# A nanobody against a periplasmic heavy metal sensor

Our starting design was a nanobody modelled against a periplasmic heavy metal sensor from an unclassified Chloroflexota bacterium, possibly just one domain of that protein.

The target: MAGLFGSKKDKRPIDVGLASLVGSDEATAIEFWKKRFELTAAVPNDIARVGALTPQMRELTRIDNLEERKRLTKARLIAFAKLAPEQRQLIAAARRKAFDVDRGVMETDQKLVDELLPTLDASIRSAYPQS

The starting nanobody: QVQLVESGGGLVQAGGSLRLSCAASGSSFALDTMGWYRQAPGKQREVVATSFIDGTTNYADSVKGRFTISRDNDKNTVDLQMNNLKPEDTADYYCRALDFANPYLVLSYWGQGTQVTVSS

This is the structural model for those sequences.
């Protein structure tokens, strides 16, 4: 059978949401997160930024495959470090407030961040506050 | 609806070359990434090469130096030039495009695939 549009396979090609990045290369995942963070930082107020960020963290923590969740989280950590300092401050502030919105999700994410961040290059780690 | 149409697959002897093409139709805007994935029999689908809208590219280690991805933003096409082909490059090759324009929604499009067979 020729692989023309209109086959059964062609009618199911679209994935939506964060799950669409499962199986993507690291560079694609980094670019996705960088674009999302830039748009989130451009949201005009703190409450709205928390509202843009928290669902993204919730969706990420719902990815069942741990290795894929680690890979996407690593890409997110790298993307954050590539932001302008002003953007990083806005995202970090929203993240701190997200703990008040969905503590369970944010603690789950933080555990993975704590595991992965030490494995990254020093240039990436320097974008994050020290404890 | 965005549709991806692949072409250029076939049978080739080891050491040979093949060029795959993929055209995106139905899009009035440039897609954020276009790229090639492959799936060999009994293996999971893996990324081969990715081209970003700003012209940067990324390659799997196994194909670096042998494969070249190129993109035409005006036509929304992406090609994969495959040189010095090896039997382990035998797989179904799939075009994929991603659209990140909406920060809350990732749209992913897949082509139907084109078979590449590299004989020894």
């Amino acid at each position: 059978m020729a692989g023309l549009f209109g086959s059964k396979k062609d009618k199911r090609p679209i994935d939506v949401g964060l799950a669409s990045l499962v199986g993507s290369d690291e560079a694609t995942a980094i670019e996705f997160w960088k674009k999302r963070f830039e748009l989130t930082a451009a949201v005009p107020n703190d409450i709205a930024r928390v509202g843009a960020l928290t669902p993204q963290m919730r969706e990420l923590t719902r990815i069942d495959n741990l290795e894929e969740r680690k890979r996407l989280t690593k890409a997110r950590l790298i993307a954050f470090a590539k932001l302008a300092p002003e953007q990083r401050q806005l995202i970090a502030a929203a993240r701190r407030k997200a703990f008040d919105v969905d503590r369970g999700v944010m603690e789950t994410d933080q555990k993975l961040v704590d595991e992965l961040l030490p494995t990254l290059d020093a240039s990436i780690r320097s974008a994050y506050p020290q404890s | 609806q965005v549709q991806l149409v692949e072409s250029g697959g076939g049978l080739v002897q080891a050491g040979g070359s093949l060029r795959l093409s993929c055209a995106a139709s139905g899009s009035s805007f440039a897609l954020d990434t276009m790229g090639w994935y492959r799936q060999a029999p009994g293996k999971q689908r893996e990324v081969v090469a990715t081209s970003f809208i700003d012209g940067t590219t990324n390659y799997a280690d196994s194909v670096k130096g042998r494969f070249t991805i190129s993109r035409d933003n005006d036509k929304n096409t992406v090609d994969l030039q495959m040189n010095n082909l090896k039997p382990e490059d035998t797989a179904d090759y799939y075009c994929r495009a991603l659209d990140f324009a909406n920060p809350y929604l990732v749209l992913s499009y897949w082509g139907q695939g084109t078979q590449v067979t590299v004989s020894s």

No experiments stand behind this work: every structure and binding effect was a computational prediction. Residues are numbered sequentially along each chain, not by an antibody scheme.

The nanobody laid CDR3 along the target's loop from Pro13 to Gly17, pairing backbone with backbone, and reached across to helical residues including Phe32 and Arg36. CDR2 met the target's Asp25 and the helix just beyond it, while Asp32 in CDR1 formed a salt bridge with the target's Lys35. Each candidate was built on the best design so far, which I'll call the parent sequence.

## Contacts at the target's Gly17 and Asp25

Carrying Val106Thr, the binder was predicted to attach less firmly. Val106 had paired its backbone with the target's Gly17 and rested against Ser20 and Phe32. Threonine has nearly the same shape, with a hydroxyl replacing one methyl, but the candidate found no reliable pose, so contacts could not explain the loss.

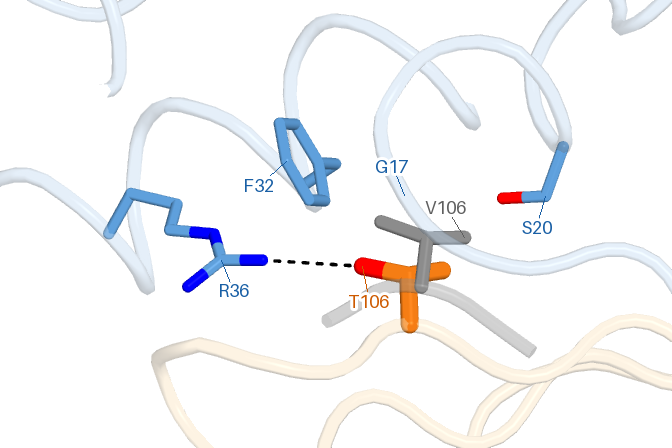
Val106Thr near the target's Gly17, Phe32 and Arg36, with the old side chain gray, the new one orange and target residues blue. The close-ups each come from a single predicted structure, whose polar contacts are dashed; the text goes by what most predictions agree on, which may be fewer bonds.

According to the structural model, Thr50Ser decreased binding. Thr50, in CDR2, had hydrogen-bonded to the target's Asp25. Serine keeps the hydroxyl, yet the placement became uncertain; perhaps threonine's methyl helped hold that hydroxyl in position.

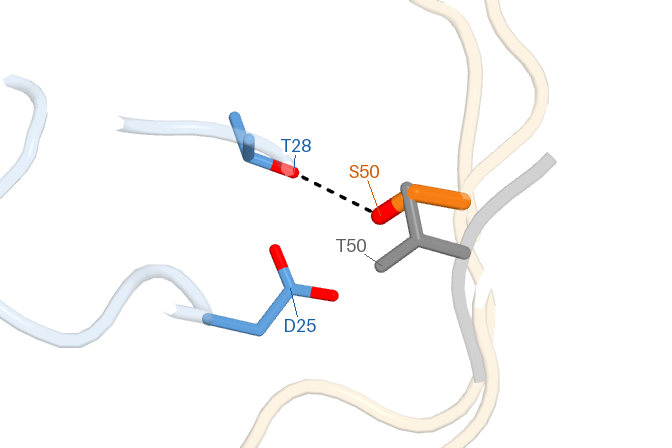
Thr50Ser beside the target's Asp25 and Thr28.

## CDR3 and the neighbouring loops

Due to Asp32Gln/Leu98Tyr/Ser108Ile/Tyr109Ile, the modelled interaction was undermined, with no dependable pose. Neutral glutamine could not reproduce the salt bridge to the target's Lys35, and Tyr109's ring had leaned on its Ile14. Either loss might have mattered, as might the added bulk at 98 and 108.

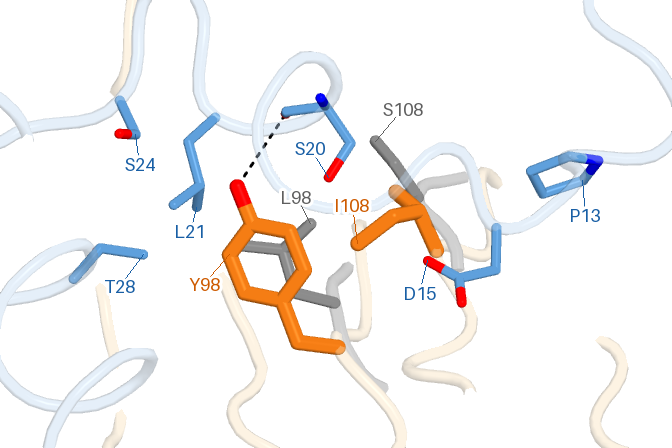
Ser108Ile and Leu98Tyr near the target's Asp15, Ser20, Leu21 and Thr28.

Binding after Thr33Asp/Leu98Ser/Ser108Arg was predicted to fall, and the pose was unresolved. Thr33 and Leu98 had only grazed the target's Thr28, whereas Ser108 had paired its backbone with the target's Asp15. Arginine might seem a natural partner for that acid, but this combination showed no benefit.

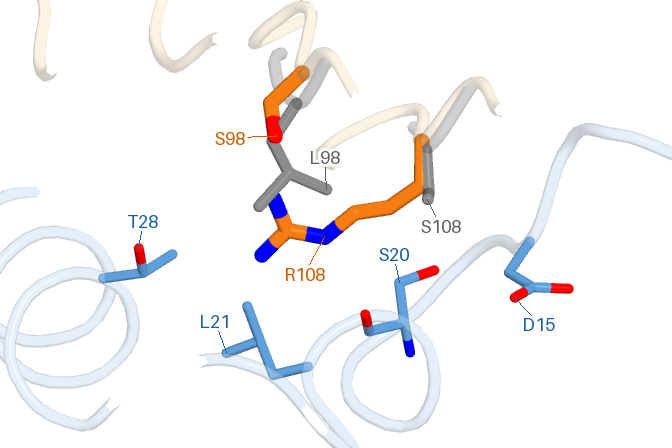
Ser108Arg and Leu98Ser, overlaid on the parent's pose, near the target's Asp15, Ser20 and Thr28.

Following Asn58His/Leu98Pro/Tyr104Ile/Ser108Tyr, computed binding was reduced. Asn58 had hydrogen-bonded to the target's Asp25, and Tyr104 had lain against its Ala52. Proline restricts the backbone and may have distorted CDR3, although no trustworthy pose emerged to check.

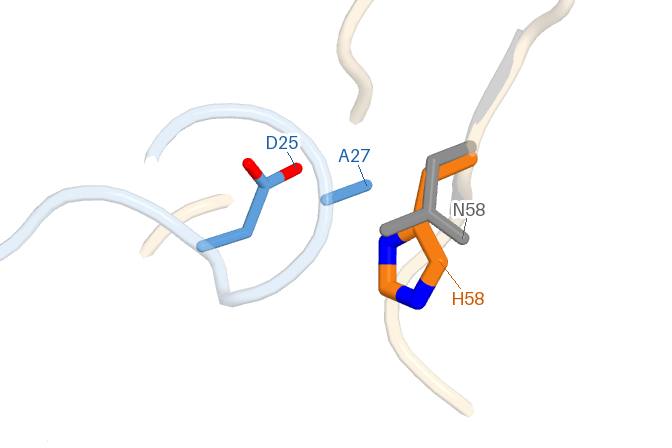
Asn58His, overlaid on the parent's pose, beside the target's Asp25 and Ala27.

With Arg96Tyr/Pro103Leu/Leu107Tyr/Ser108Tyr, the binder was expected to hold less firmly and could not be placed with confidence. Arg96 had hydrogen-bonded to the backbone of the target's Ser20, and Pro103 had met its Arg36 and Leu39. We could not apportion the loss among the substitutions.

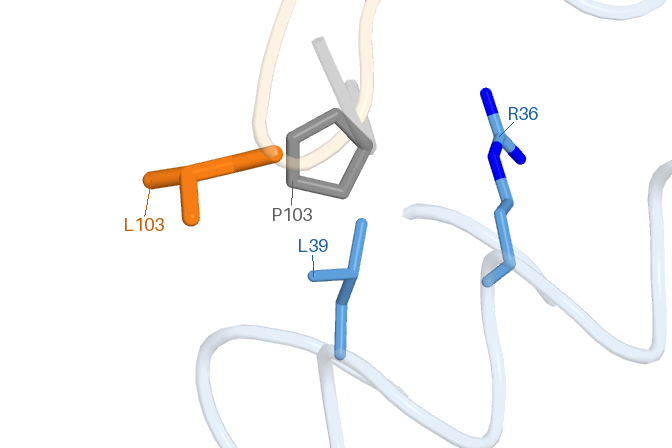
Pro103Leu, overlaid on the parent's pose, near the target's Arg36 and Leu39.

In the model, Ala101Met/Leu105Asn/Leu107Tyr/Tyr109Pro weakened binding and left the pose unsettled. Leu105 and Tyr109 had covered the target's Val16 and Ile14. Asparagine and proline offer less hydrophobic surface, which was one possible cause.

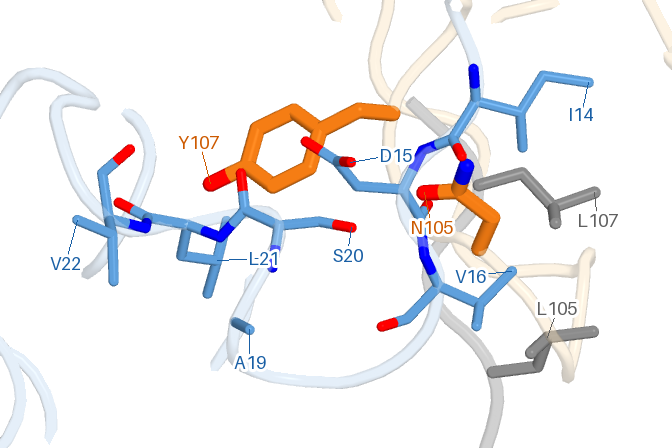
Leu107Tyr and Leu105Asn, overlaid on the parent's pose, near the target's Ile14, Asp15 and Val16.

Arg96Lys left the predicted interaction essentially undisturbed. Lysine kept the hydrogen bond to the backbone of the target's Ser20, suggesting that either long, positive donor could serve. With no clear gain, we kept arginine.

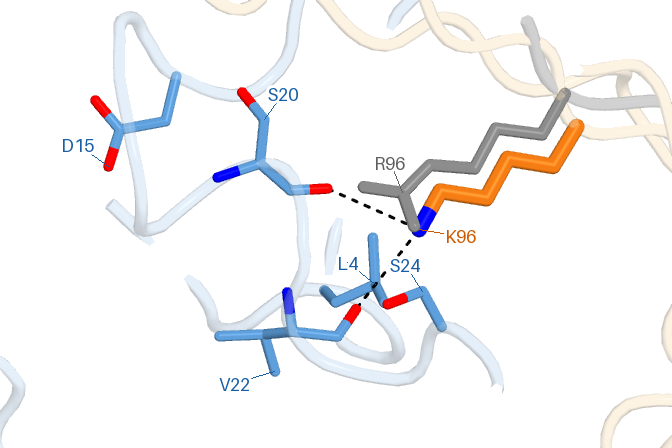
Arg96Lys near the target's Asp15, Ser20 and Val22.

Predicted binding after Phe52Gln/Asn58Arg/Tyr104Lys/Ser108Arg was lower, again without a credible pose. Phe52 had spread over the target's Ala27, Thr28 and Glu31. Trading it and Tyr104 for flexible polar chains may have cost packing that the new charges could not repay. The starting design remained the parent sequence.

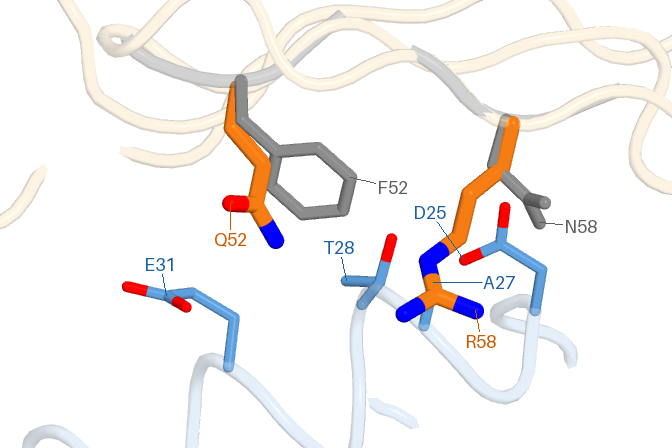
Phe52Gln and Asn58Arg, overlaid on the parent's pose, near the target's Asp25, Ala27 and Glu31.

## CDR3 between the target's loop and helix

Following Leu107Tyr alone, computed binding was enhanced, and this candidate became the parent sequence. Leucine had brushed the target's Ile14, Asp15 and Val16, while tyrosine brushed only Ile14, so contacts did not explain the gain. Notice that this substitution had already appeared in two losing combinations.

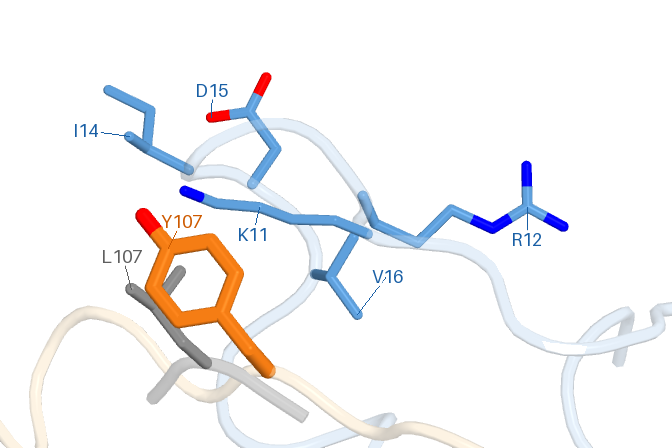
Leu107Tyr beside the target's Ile14, Asp15 and Val16.

Carrying Pro103Leu/Leu105Ala/Val106Thr, the binder was predicted to attach more firmly, and we carried all three forward. The pose shifted. Thr106 hydrogen-bonded to the target's Asp15, Val16 and Arg36, while Leu103 kept proline's contacts with the target's Arg36 and Leu39 but not Phe32 and Lys35. Ala105 made little contact, and Tyr104 let go of the target's Gln56. Val106Thr had lost on its own, so its value apparently depended on the surrounding loop.

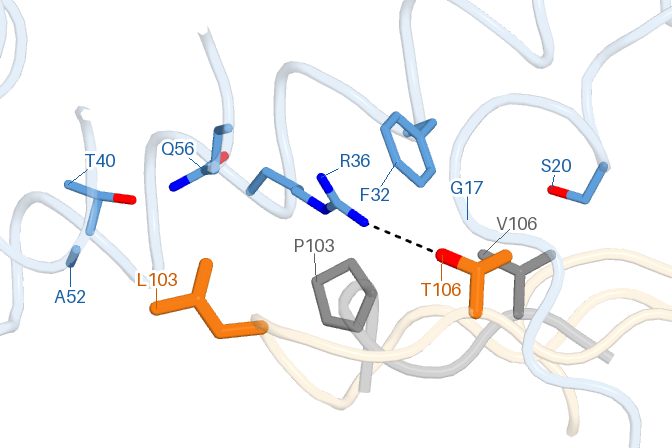
Val106Thr and Pro103Leu near the target's Gly17, Phe32 and Arg36.

## CDR1, CDR2 and the helix around the target's Glu31

According to the model, Phe52Leu decreased binding sharply, leaving no reliable pose. Phenylalanine had covered the target's Ala27, Thr28 and Glu31, and in this setting the smaller leucine may have left too much of that patch bare.

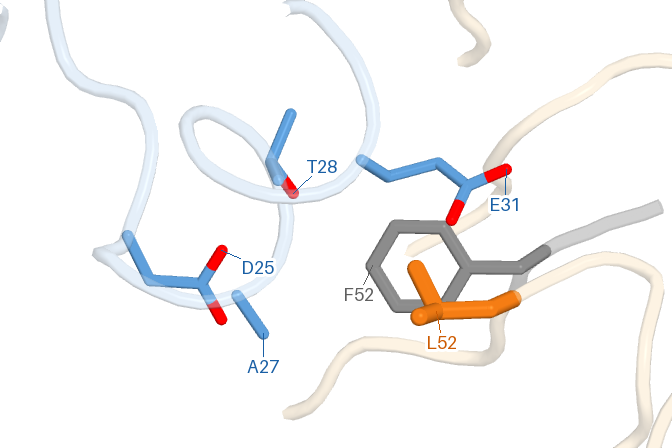
Phe52Leu beside the target's Ala27, Thr28 and Glu31.

Due to Leu31Phe/Thr33Val/Phe52Leu/Thr56Ser, the predicted interaction was reinforced, giving a new parent sequence. Leu52 rested only on the target's Ala27, but Val33 now pressed against its Thr28 and Glu31, plausibly taking over the ring's job. Positions 31 and 56 made no lasting contact. Thr50 gained packing on the target's Asp25 as Asn58 lost its hydrogen bond there. The gain came despite Thr106 easing off the target's Gly17 and the binder's Asp32 approaching the like-charged Glu31.

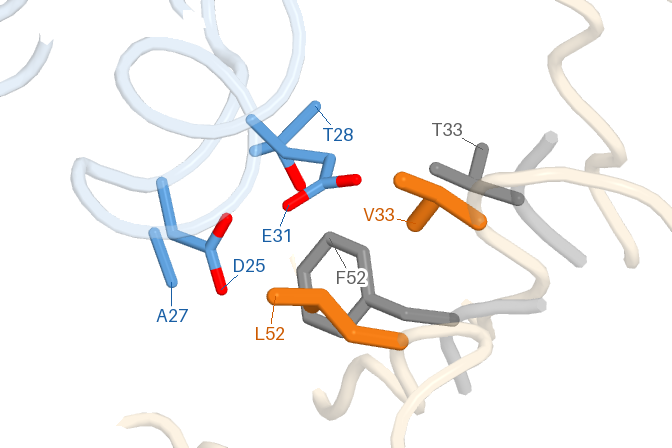
Phe52Leu and Thr33Val near the target's Ala27, Thr28 and Glu31.

Modelled binding after Val33Leu/Thr50Ser/Tyr107Leu/Ser108Ala was greatly reduced, with no convincing placement. The candidate altered Val33's fit on the target's helix, removed the ring that now lay on the target's Pro13, and repeated the unfavorable Thr50Ser. Any of these could have contributed.

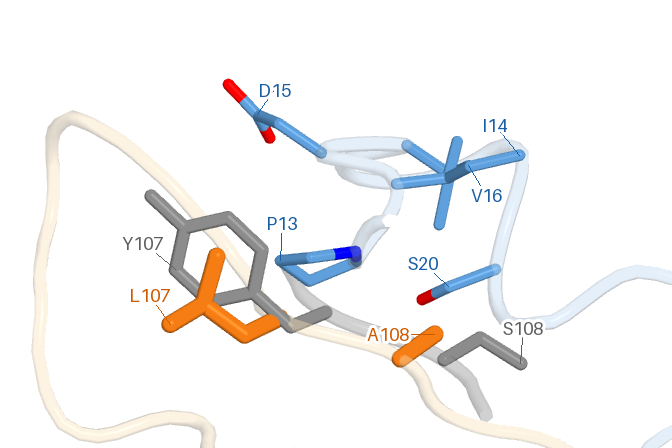
Ser108Ala and Tyr107Leu along the target's Pro13 to Val16 and Ser20.

Following Thr50Leu/Ile53Met/Phe100Gly/Tyr109Ser, computed binding dropped steeply and the pose became indeterminate. Leucine could not supply Thr50's hydrogen bond to the target's Asp25. Gone too were Phe100's ring against the target's Glu31, Phe32 and Lys35, and Tyr109's against its Pro13, so several supports probably went together.

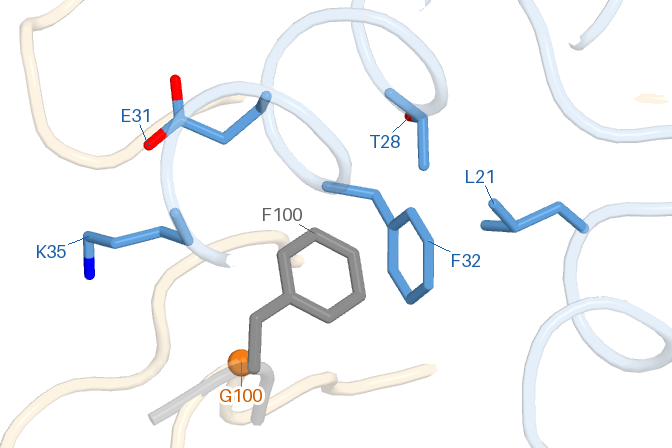
Phe100Gly, overlaid on the parent's pose, near the target's Glu31, Phe32 and Lys35.

## CDR3 around the target's Arg36 and Leu39

With Thr106Glu, the binder was expected to attach more firmly, and this became the parent sequence. In its parent, threonine's contacts had dwindled to packing on the target's Phe32. Glutamate kept that, paired its backbone with the target's Gly17 and formed a salt bridge with its Arg36. Its length and negative charge seemed well matched to this site. As the pose shifted, Arg96 reached the backbone of the target's Val22 and Leu98 settled onto its Ser20 and Thr28, while Leu103 and Tyr107 left the target's Leu39 and Pro13.

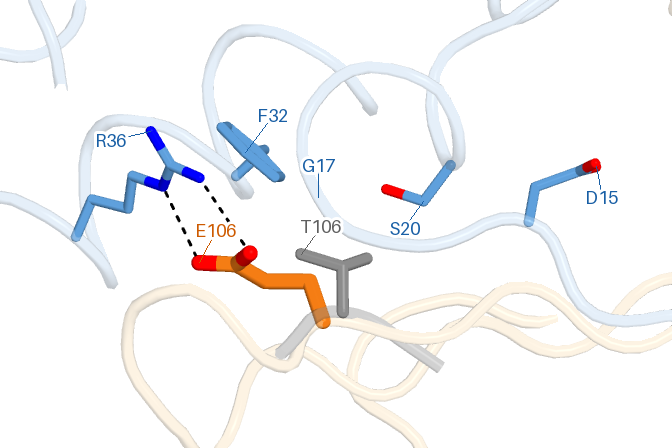
Thr106Glu among the target's Gly17, Phe32 and Arg36.

The model indicated that Thr50Lys/Tyr104Gln/Tyr107Met/Ser108Lys decreased binding severely, with no secure pose. Tyr104 had hydrogen-bonded to the backbone of the target's Ala52 and lain on its Pro55 and Gln56; Tyr107 had covered its Ile14 and Val16. Flexible chains may have replaced those rings poorly, and the lysines may have been too long to exploit the target's nearby aspartates.

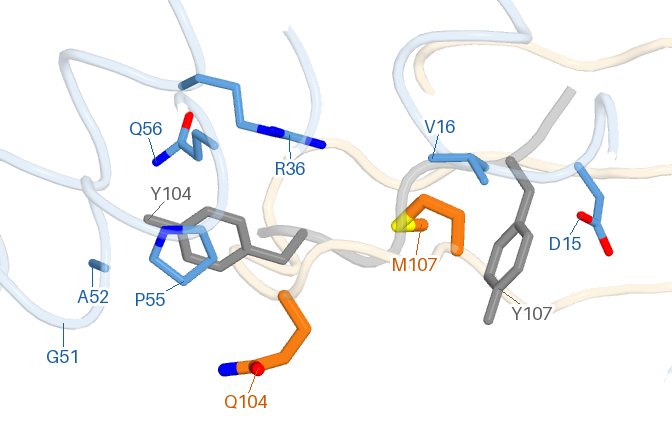
Tyr104Gln and Tyr107Met near the target's Val16, Ala52, Pro55 and Gln56.

Due to Asn102Gly, the predicted interaction was badly undermined and no clear pose remained. Asn102 had only skimmed the target's Leu39, so contacts explained little. Glycine may have made CDR3 too flexible to hold its shape.

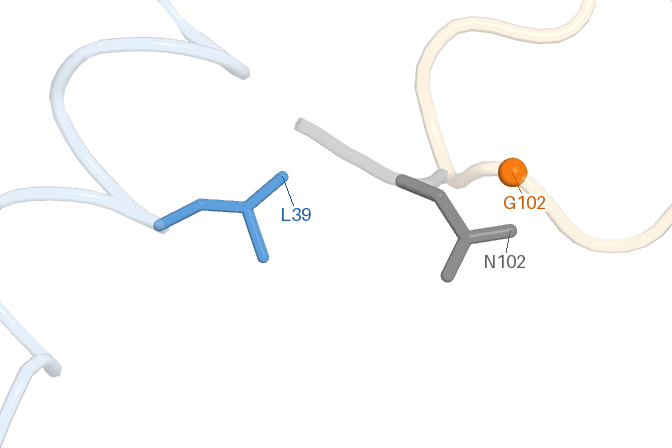
Asn102Gly, overlaid on the parent's pose, near the target's Leu39.

## What the predictions favored

The best design was the Thr106Glu candidate, with a confidently modelled interface and far better predicted binding than the start. Altogether it carried Leu31Phe/Thr33Val/Phe52Leu/Thr56Ser/Pro103Leu/Leu105Ala/Val106Glu/Leu107Tyr.

Its sequence: QVQLVESGGGLVQAGGSLRLSCAASGSSFAFDVMGWYRQAPGKQREVVATSLIDGSTNYADSVKGRFTISRDNDKNTVDLQMNNLKPEDTADYYCRALDFANLYAEYSYWGQGTQVTVSS

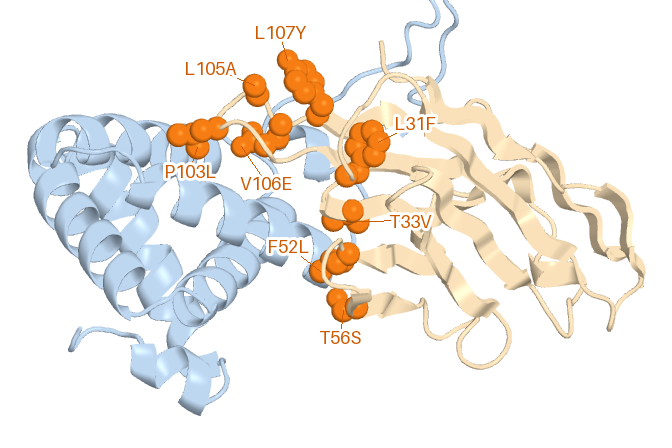
The final complex, with the target pale blue, the binder pale orange and side chains changed from the start as orange spheres.

The predictions favored a CDR3 whose backbone paired with the target's Gly17 and Asp15 at positions 106 and 108, with glutamate at 106 facing the target's Arg36. Tyrosine at 107 won on its own. The best design also kept aromatic rings at 100, 104 and 109, a small serine at 108 and an acid at 32 facing the target's Lys35, though these were changed only in combinations.

Beyond that, the models preferred a long positive donor at 96, threonine at 50 for the target's Asp25, and hydrophobic cover for its Thr28 and Glu31, from either Phe52 or Val33 alongside Leu52. They argued against glycine at 102, serine at 50 and shrinking position 52 without compensation nearby. Every combination that put a bulky residue at 108 or proline into CDR3 also lost, so those appeared best avoided.